The target was an ABM domain-containing protein from a Gammaproteobacteria bacterium.

Target sequence: MSEKVIEMATIKLLPGKTEQDLLQASEKFQQDFVNGLKGFISRELVHVKDNEYADIVHWQSMEDAKAVLTQEMSSDACMGFFSLMEMDKENPEAGVTHFKSLALYEAGHS

Starting nanobody, numbered sequentially along its chain: EVQLVESGGGVVQPGGSLRLSCVASRIDFERYNFAWYRQTPGNQRDWLATILSNGRTGYADSVKGRFTVSRDNAKNTVYLQMNSLRPEDTALYYCRDFNDNYWGQGTLVTVSS

Structure prediction before any mutation:
Amino acid sequence: MSEKVIEMATIKLLPGKTEQDLLQASEKFQQDFVNGLKGFISRELVHVKDNEYADIVHWQSMEDAKAVLTQEMSSDACMGFFSLMEMDKENPEAGVTHFKSLALYEAGHS
Amino acid sequence: EVQLVESGGGVVQPGGSLRLSCVASRIDFERYNFAWYRQTPGNQRDWLATILSNGRTGYADSVKGRFTVSRDNAKNTVYLQMNSLRPEDTALYYCRDFNDNYWGQGTLVTVSS
Repeated sequence: MSEKVIEMATIKLLPGKTEQDLLQASEKFQQDFVNGLKGFISRELVHVKDNEYADIVHWQSMEDAKAVLTQEMSSDACMGFFSLMEMDKENPEAGVTHFKSLALYEAGHS
Repeated sequence: EVQLVESGGGVVQPGGSLRLSCVASRIDFERYNFAWYRQTPGNQRDWLATILSNGRTGYADSVKGRFTVSRDNAKNTVYLQMNSLRPEDTALYYCRDFNDNYWGQGTLVTVSS
């Protein structure tokens, strides 16, 4: 069986952007882009501290998670979401980590 | 206020090359994401290529391998190198910033014998 993957994407808002801006762009991003992606399981946008957030995404496989990268570039919703945040020029992938999911324990189901 | 000015359009024969420029002013250019689009009369603008602030790029299938997007942060400029041009590439070409959602005025590219 393919191993499920957890993606954690860190978000640092640009000066002048707010949590409300992020939530609005996140809703459009979910509706117009994420819902159509192969292998998408679930997504949770979290607040870390100050102007720092994280997007936690569960995927059916690493292949599905990686395939998203090429689809993002033409999506208005993706660009609207990305335009709110700082991007690391020296290490373009610095804000995104993928983890192999080894075990999931849920209340009443594990 | 953000201003984007495209240039470099012109008339070229099939198989030829052009380099378009998009000069951005009044922004923190290094943090901005840009894309190139083109439009023919009576149609919506078609996405061609995107370049992110971190240098990542993406291309539409119709131009992949022929067009290259790049940026020069020191000159506040985004480029579109267009090679192996075809008559169907004839269009008005626009650059767009995604952060504030501004568009340039467009530069016309005509590919004909």

All structures and all statements about binding come from computational predictions, and none was measured.

The first round made the change Ser53→His in the binder's CDR2, and predicted affinity fell. The serine had only grazed Met87 and Lys89, in a loop of the target. With histidine in its place the complex could not be modelled reliably, so no particular contact could be blamed. The starting design remained the parent sequence.

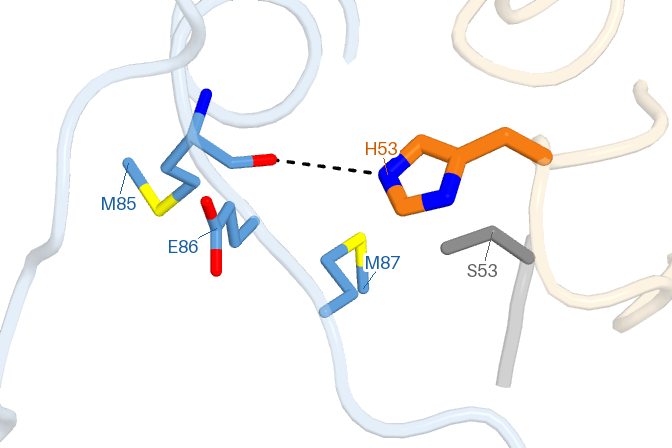
Ser53→His beside the target's Met85, Glu86 and Met87, with the old side chain in gray, the new one in orange and target residues in blue. The close-ups each come from a single predicted structure, whose polar contacts are dashed; some don't hold up in repeat predictions, and the text doesn't count them.

Leu52→Ile, at the neighboring CDR2 position, left predicted binding essentially unchanged. Leucine had rested against a hydrophobic patch formed by the target's Met73, Met79 and Met87. Isoleucine, which is the same size but branches closer to the backbone, kept the helical Met73 and Met79 and no longer reached Met87 in the loop. The lost contact had little apparent cost, and leucine was retained.

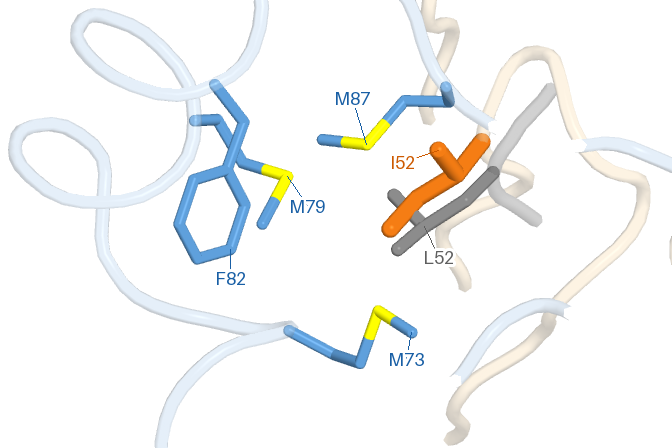
Leu52→Ile among the target's Met73, Met79, Phe82 and Met87.

With Leu52→Met, predicted affinity rose sharply. Methionine touched the same target residues as leucine, Met73, Met79 and Met87, while the binder's Asn33 and Thr50 came into contact with Met79. An unbranched, flexible side chain may have fitted more easily among the target's methionines and let its neighbors settle closer. This variant became the parent sequence.

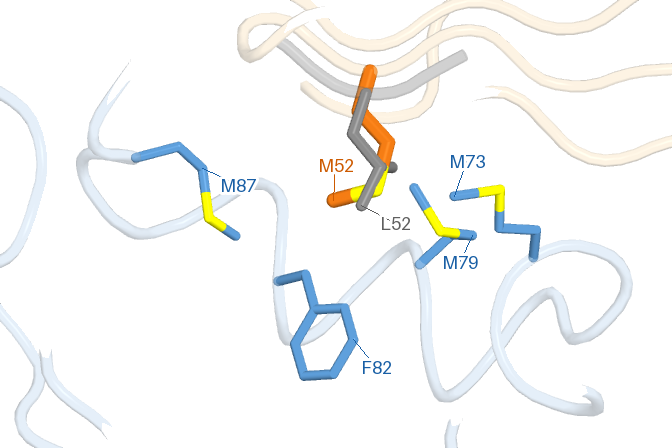
Leu52→Met with the target's Met73, Met79, Phe82 and Met87.

The next round, Phe98→Trp in CDR3, had a neutral predicted effect. Phenylalanine had lain against the target's Met79, and the larger indole ring extended this contact to Ser75 and Asp76. However, the binder's Tyr37 lost a hydrogen bond to Asp76, which may have offset the added surface. The change was not kept.

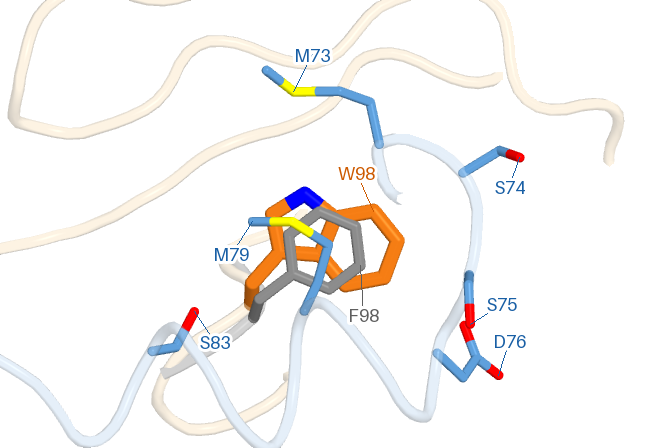
Phe98→Trp near the target's Met73, Ser74, Ser75, Asp76, Met79 and Ser83.

In CDR1, Asn33→Ile was favored by the calculation. Asparagine had touched the target's Met79 and formed a hydrogen bond with Ser83. Isoleucine gave up that bond but made nonpolar contact with Met79, Phe82 and Ser83, and the binder's Phe98 now also met Asp76. This face of the helix is largely hydrophobic, so covering it was probably worth more than the polar interaction. Ile33 joined Met52 in the parent sequence.

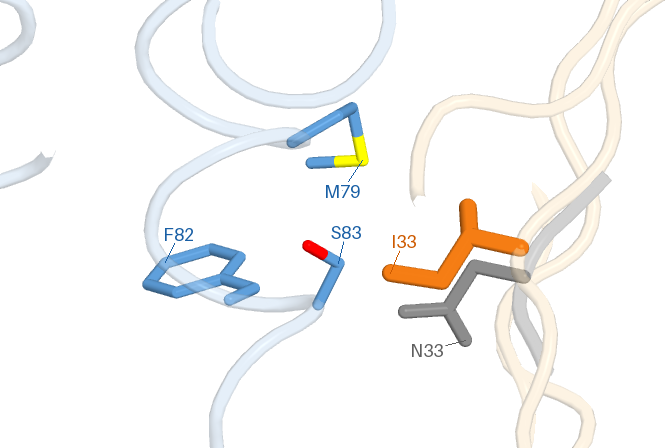
Asn33→Ile facing the target's Met79, Phe82 and Ser83.

Asn54→Val/Asn99→Thr, pairing a change in CDR2 with one in CDR3, gave much weaker predicted binding. Valine preserved the asparagine's contacts with the target's Met87 and Lys89, and threonine still lay against Ser83 and bonded to its backbone. The target's Lys17 even gained a hydrogen bond with the backbone of Thr99 and a salt bridge with the binder's Asp100. Elsewhere, though, the binder's Trp47 lost its hydrogen bond to the Met73 backbone, and its Arg56 parted from Pro92. Those losses may have outweighed the gains, but this round could not divide the responsibility between the changes. Both were discarded.

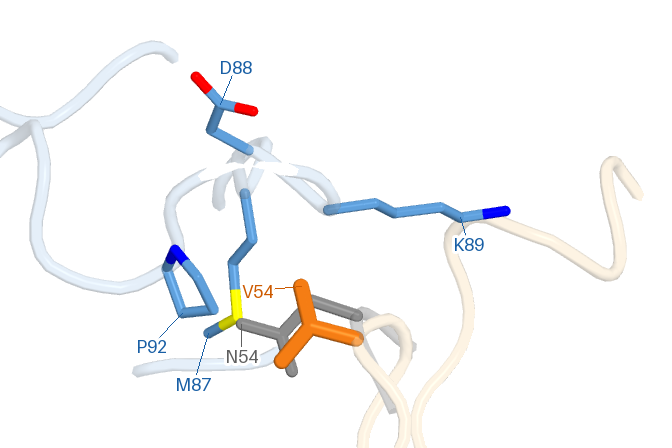
Asn54→Val, one change of the pair, with the target's Met87, Asp88, Lys89 and Pro92.

Thr50→His/Arg96→His ranked far worse than the parent sequence. In CDR2, Thr50 had formed a hydrogen bond to the backbone of the target's Met73 and nestled against Met73 and Met79. In CDR3, Arg96 had made a salt bridge with the target's Asp76. The variant yielded no dependable model of the complex and was dropped. Histidine is bulkier than threonine, and shorter than arginine and mostly uncharged, so either replacement could have been damaging.

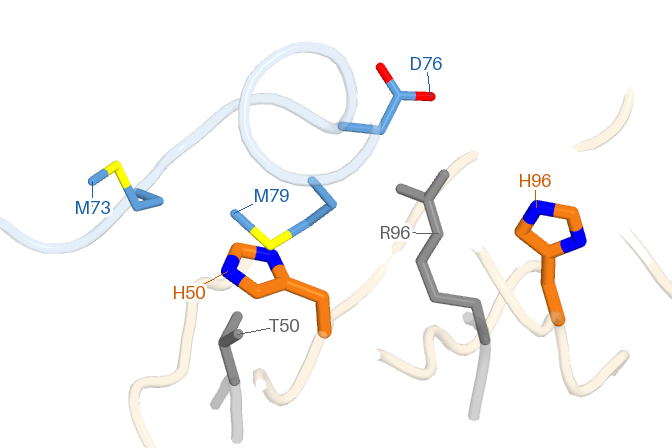
Thr50→His/Arg96→His with the target's Met73, Asp76 and Met79.

The single change Thr50→Phe also had a strongly negative predicted effect. Phenylalanine lacks the hydroxyl with which threonine could bond to the target's Met73 backbone, and it needs far more room beside Met73 and Met79. Its placement was uncertain, so crowding and the loss of that bond were only plausible explanations. Hydrophobicity alone was evidently not enough here, and Thr50 stayed.

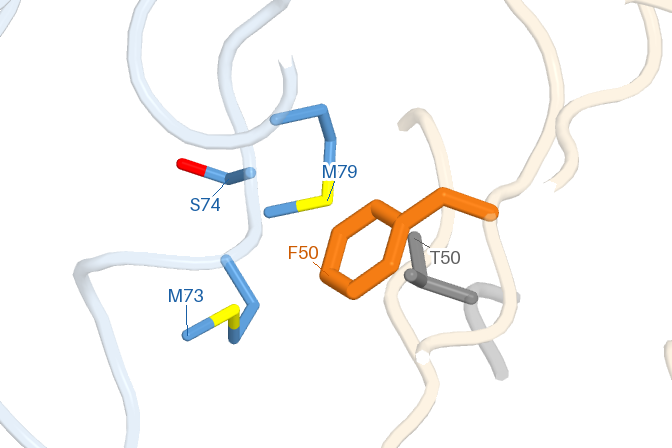
Thr50→Phe beside the target's Met73, Ser74 and Met79.

Predicted affinity fell steeply with Gly58→Thr/Asn99→Val. In the parent sequence, Gly58 of CDR2 just brushed the target's Met73, while Asn99 touched Ser83 and formed a hydrogen bond to its backbone. The pair added a side chain where there had been none and removed a polar amide. No trustworthy binding arrangement emerged to show which mattered more, and neither change was carried forward.

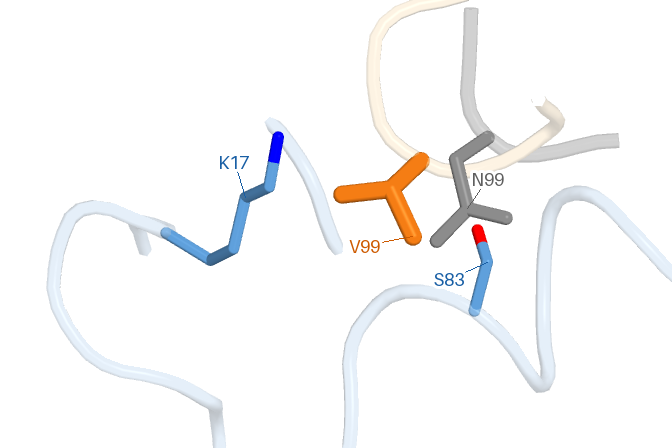
Asn99→Val, one change of the pair, near the target's Lys17 and Ser83.

The calculation strongly disfavored Arg96→Asn/Asn99→Asp. Asparagine could not reproduce the salt bridge from Arg96 to the target's Asp76. Aspartate, unlike Asn99, could not donate a side-chain hydrogen bond to the backbone of the target's Ser83. Together they also made CDR3 more negative near an acidic target residue. These explanations rested on chemistry alone, because the variant's position on the target was unresolved. The parent sequence was kept.

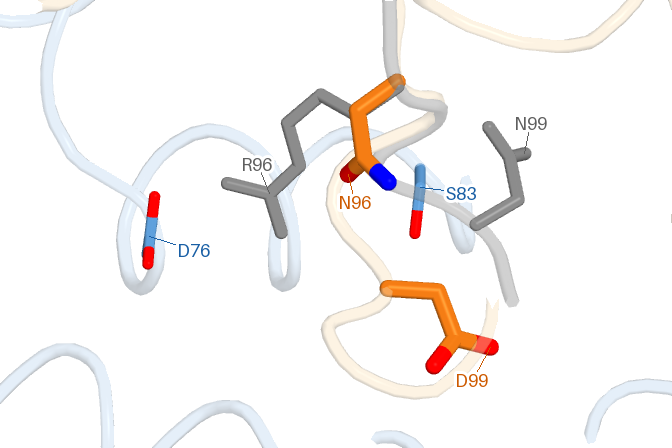
Arg96→Asn/Asn99→Asp laid onto the earlier design's pose, with the target's Asp76 and Ser83.

Met52→Phe made predicted binding far weaker. By this stage Met52 touched the target's Phe82 as well as Met73, Met79 and Met87. Phenylalanine reached all the same residues, and the binder's Asn54 gained a hydrogen bond to the backbone of Asp88, so the contacts did not explain the decline. Taken with the leucine and isoleucine results, it suggested that this site suited a flexible chain better than a branched one or a rigid ring. Methionine was retained.

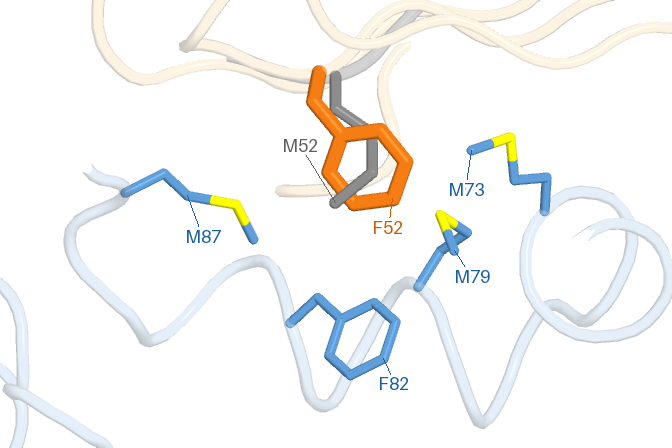
Met52→Phe surrounded by the target's Met73, Met79, Phe82 and Met87.

For Gly58→Leu, the predicted effect was large and negative. Glycine had made only glancing contact with the target's Met73, and the leucine variant could not be placed on the target with any certainty. Both variants that added a side chain here had now fared badly. There may have been little room at this position, or the binder may have needed glycine's backbone freedom, and Gly58 was left in place.

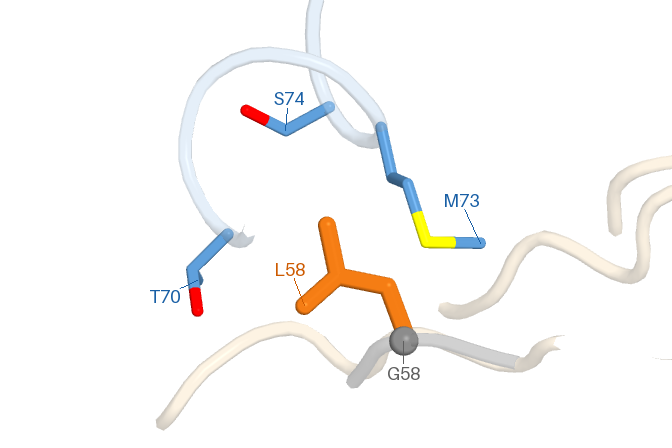
Gly58→Leu near the target's Thr70, Met73 and Ser74.

Asn54→Lys ranked worse than the parent sequence. Asparagine had sat against the target's Met87 and Lys89, whereas lysine touched only Lys89. The binder's Glu30 also lost its salt bridge with Lys89, and its Met52 lost contact with Met87. A positive charge placed next to the target's lysine may have disturbed the fit against this loop. The change was rejected.

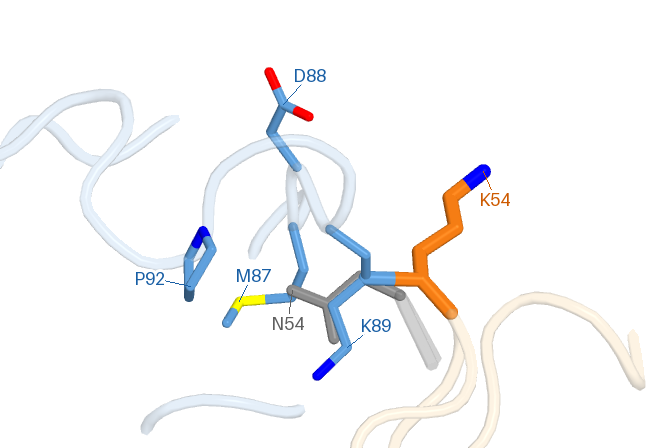
Asn54→Lys at the target loop containing Met87, Asp88, Lys89 and Pro92.

Asn54→Val, now made alone, lowered predicted affinity. Valine kept the contacts with the target's Met87 and Lys89 and added Pro92, but the binder's Arg56 lost its own contact with that proline. Since neither a long charged residue nor a branched nonpolar one matched asparagine, a compact polar side chain seemed to suit the position, and Asn54 stayed. The drop was smaller than for Asn54→Val/Asn99→Thr, suggesting that Thr99 had added to the earlier loss.

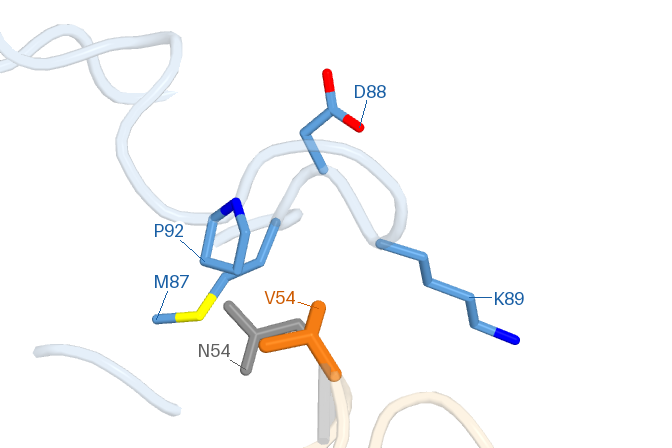
Asn54→Val with the target's Met87, Asp88, Lys89 and Pro92.

With Arg31→Thr/Ser53→His, predicted binding was stronger. Arg31 in CDR1 had formed a salt bridge with the target's Glu86 in the starting design, but in the current parent sequence it lay against Leu14, a contact that threonine preserved. Where Ser53 had only skimmed Met87 and Lys89, histidine rested on Met87 and formed a hydrogen bond to the Met85 backbone. The binder's Asn99 meanwhile lost its bond to the Ser83 backbone. Ser53→His had been disfavored in the starting design, so its effect probably depended on its surroundings, which now included Thr31, Ile33 and Met52. The gain could not be assigned to either change alone, and both entered the parent sequence.

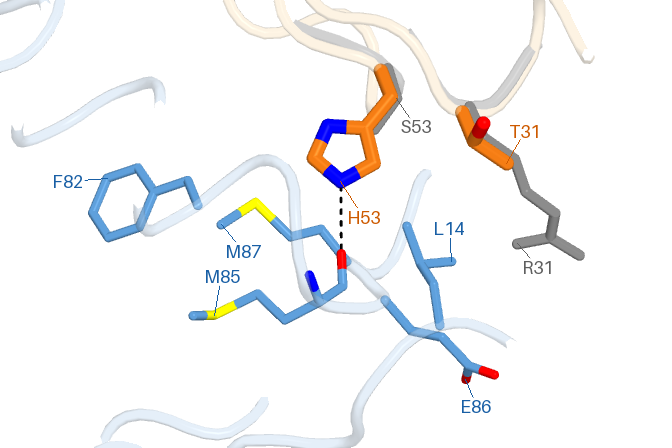
Arg31→Thr/Ser53→His with the target's Leu14, Phe82, Met85, Glu86 and Met87.

Phe98→Trp, repeated in this new background, ranked worse. Phenylalanine already touched the target's Asp76 and Met79, and tryptophan added only Ser75, so the contacts offered no clear reason for the decline. The larger ring had helped in neither background, and Phe98 was kept.

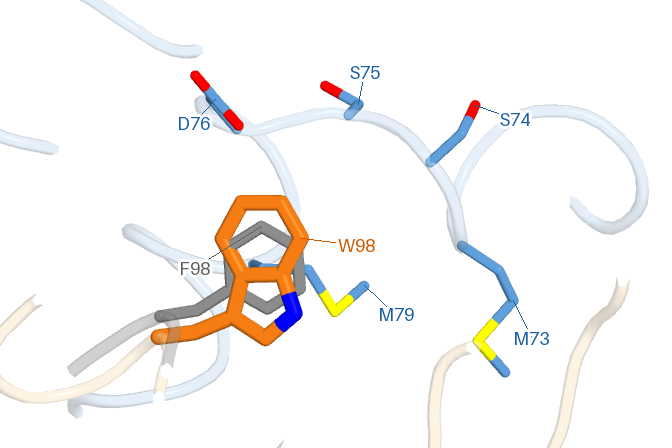
Phe98→Trp alongside the target's Met73, Ser74, Ser75, Asp76 and Met79.

The best design overall carried Arg31→Thr/Asn33→Ile/Leu52→Met/Ser53→His. Its predicted binding was far stronger than that of the starting nanobody, and its interface was modelled with confidence.

Final sequence: EVQLVESGGGVVQPGGSLRLSCVASRIDFETYIFAWYRQTPGNQRDWLATIMHNGRTGYADSVKGRFTVSRDNAKNTVYLQMNSLRPEDTALYYCRDFNDNYWGQGTLVTVSS

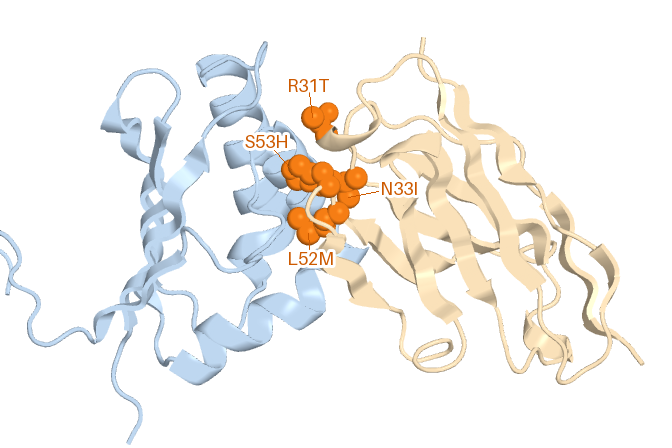
The whole final complex, with the target in pale blue, the binder in pale orange and the side chains that differ from the start as orange spheres.

Overall, the predictions favored a binder that covered the target's hydrophobic patch of Met73, Met79, Phe82 and Met87 with well-fitted nonpolar side chains: a flexible methionine at position 52, isoleucine at 33 and phenylalanine at 98. Beside them, the binder's small Thr50 and framework Trp47 formed hydrogen bonds to the Met73 backbone, and Gly58 was best left without a side chain. Along the target's loops, the calculation preferred the compact, polar Asn54 against Met87 and Lys89, and it favored His53 at the Met85 backbone when combined with Thr31 at Leu14 in the improved background.

The favored design also kept complementary charges, with the binder's Glu30, Arg56 and Arg96 paired with the target's Lys89, Glu72 and Asp76, respectively, and it kept Asn99 against Ser83. None of these binder residues was changed alone, although every pair that altered Arg96 or Asn99 ranked far worse. The predictions argued against phenylalanine at 50 or 52, added bulk at 58, lysine or valine at 54 and tryptophan at 98, even where the replacement touched more of the target.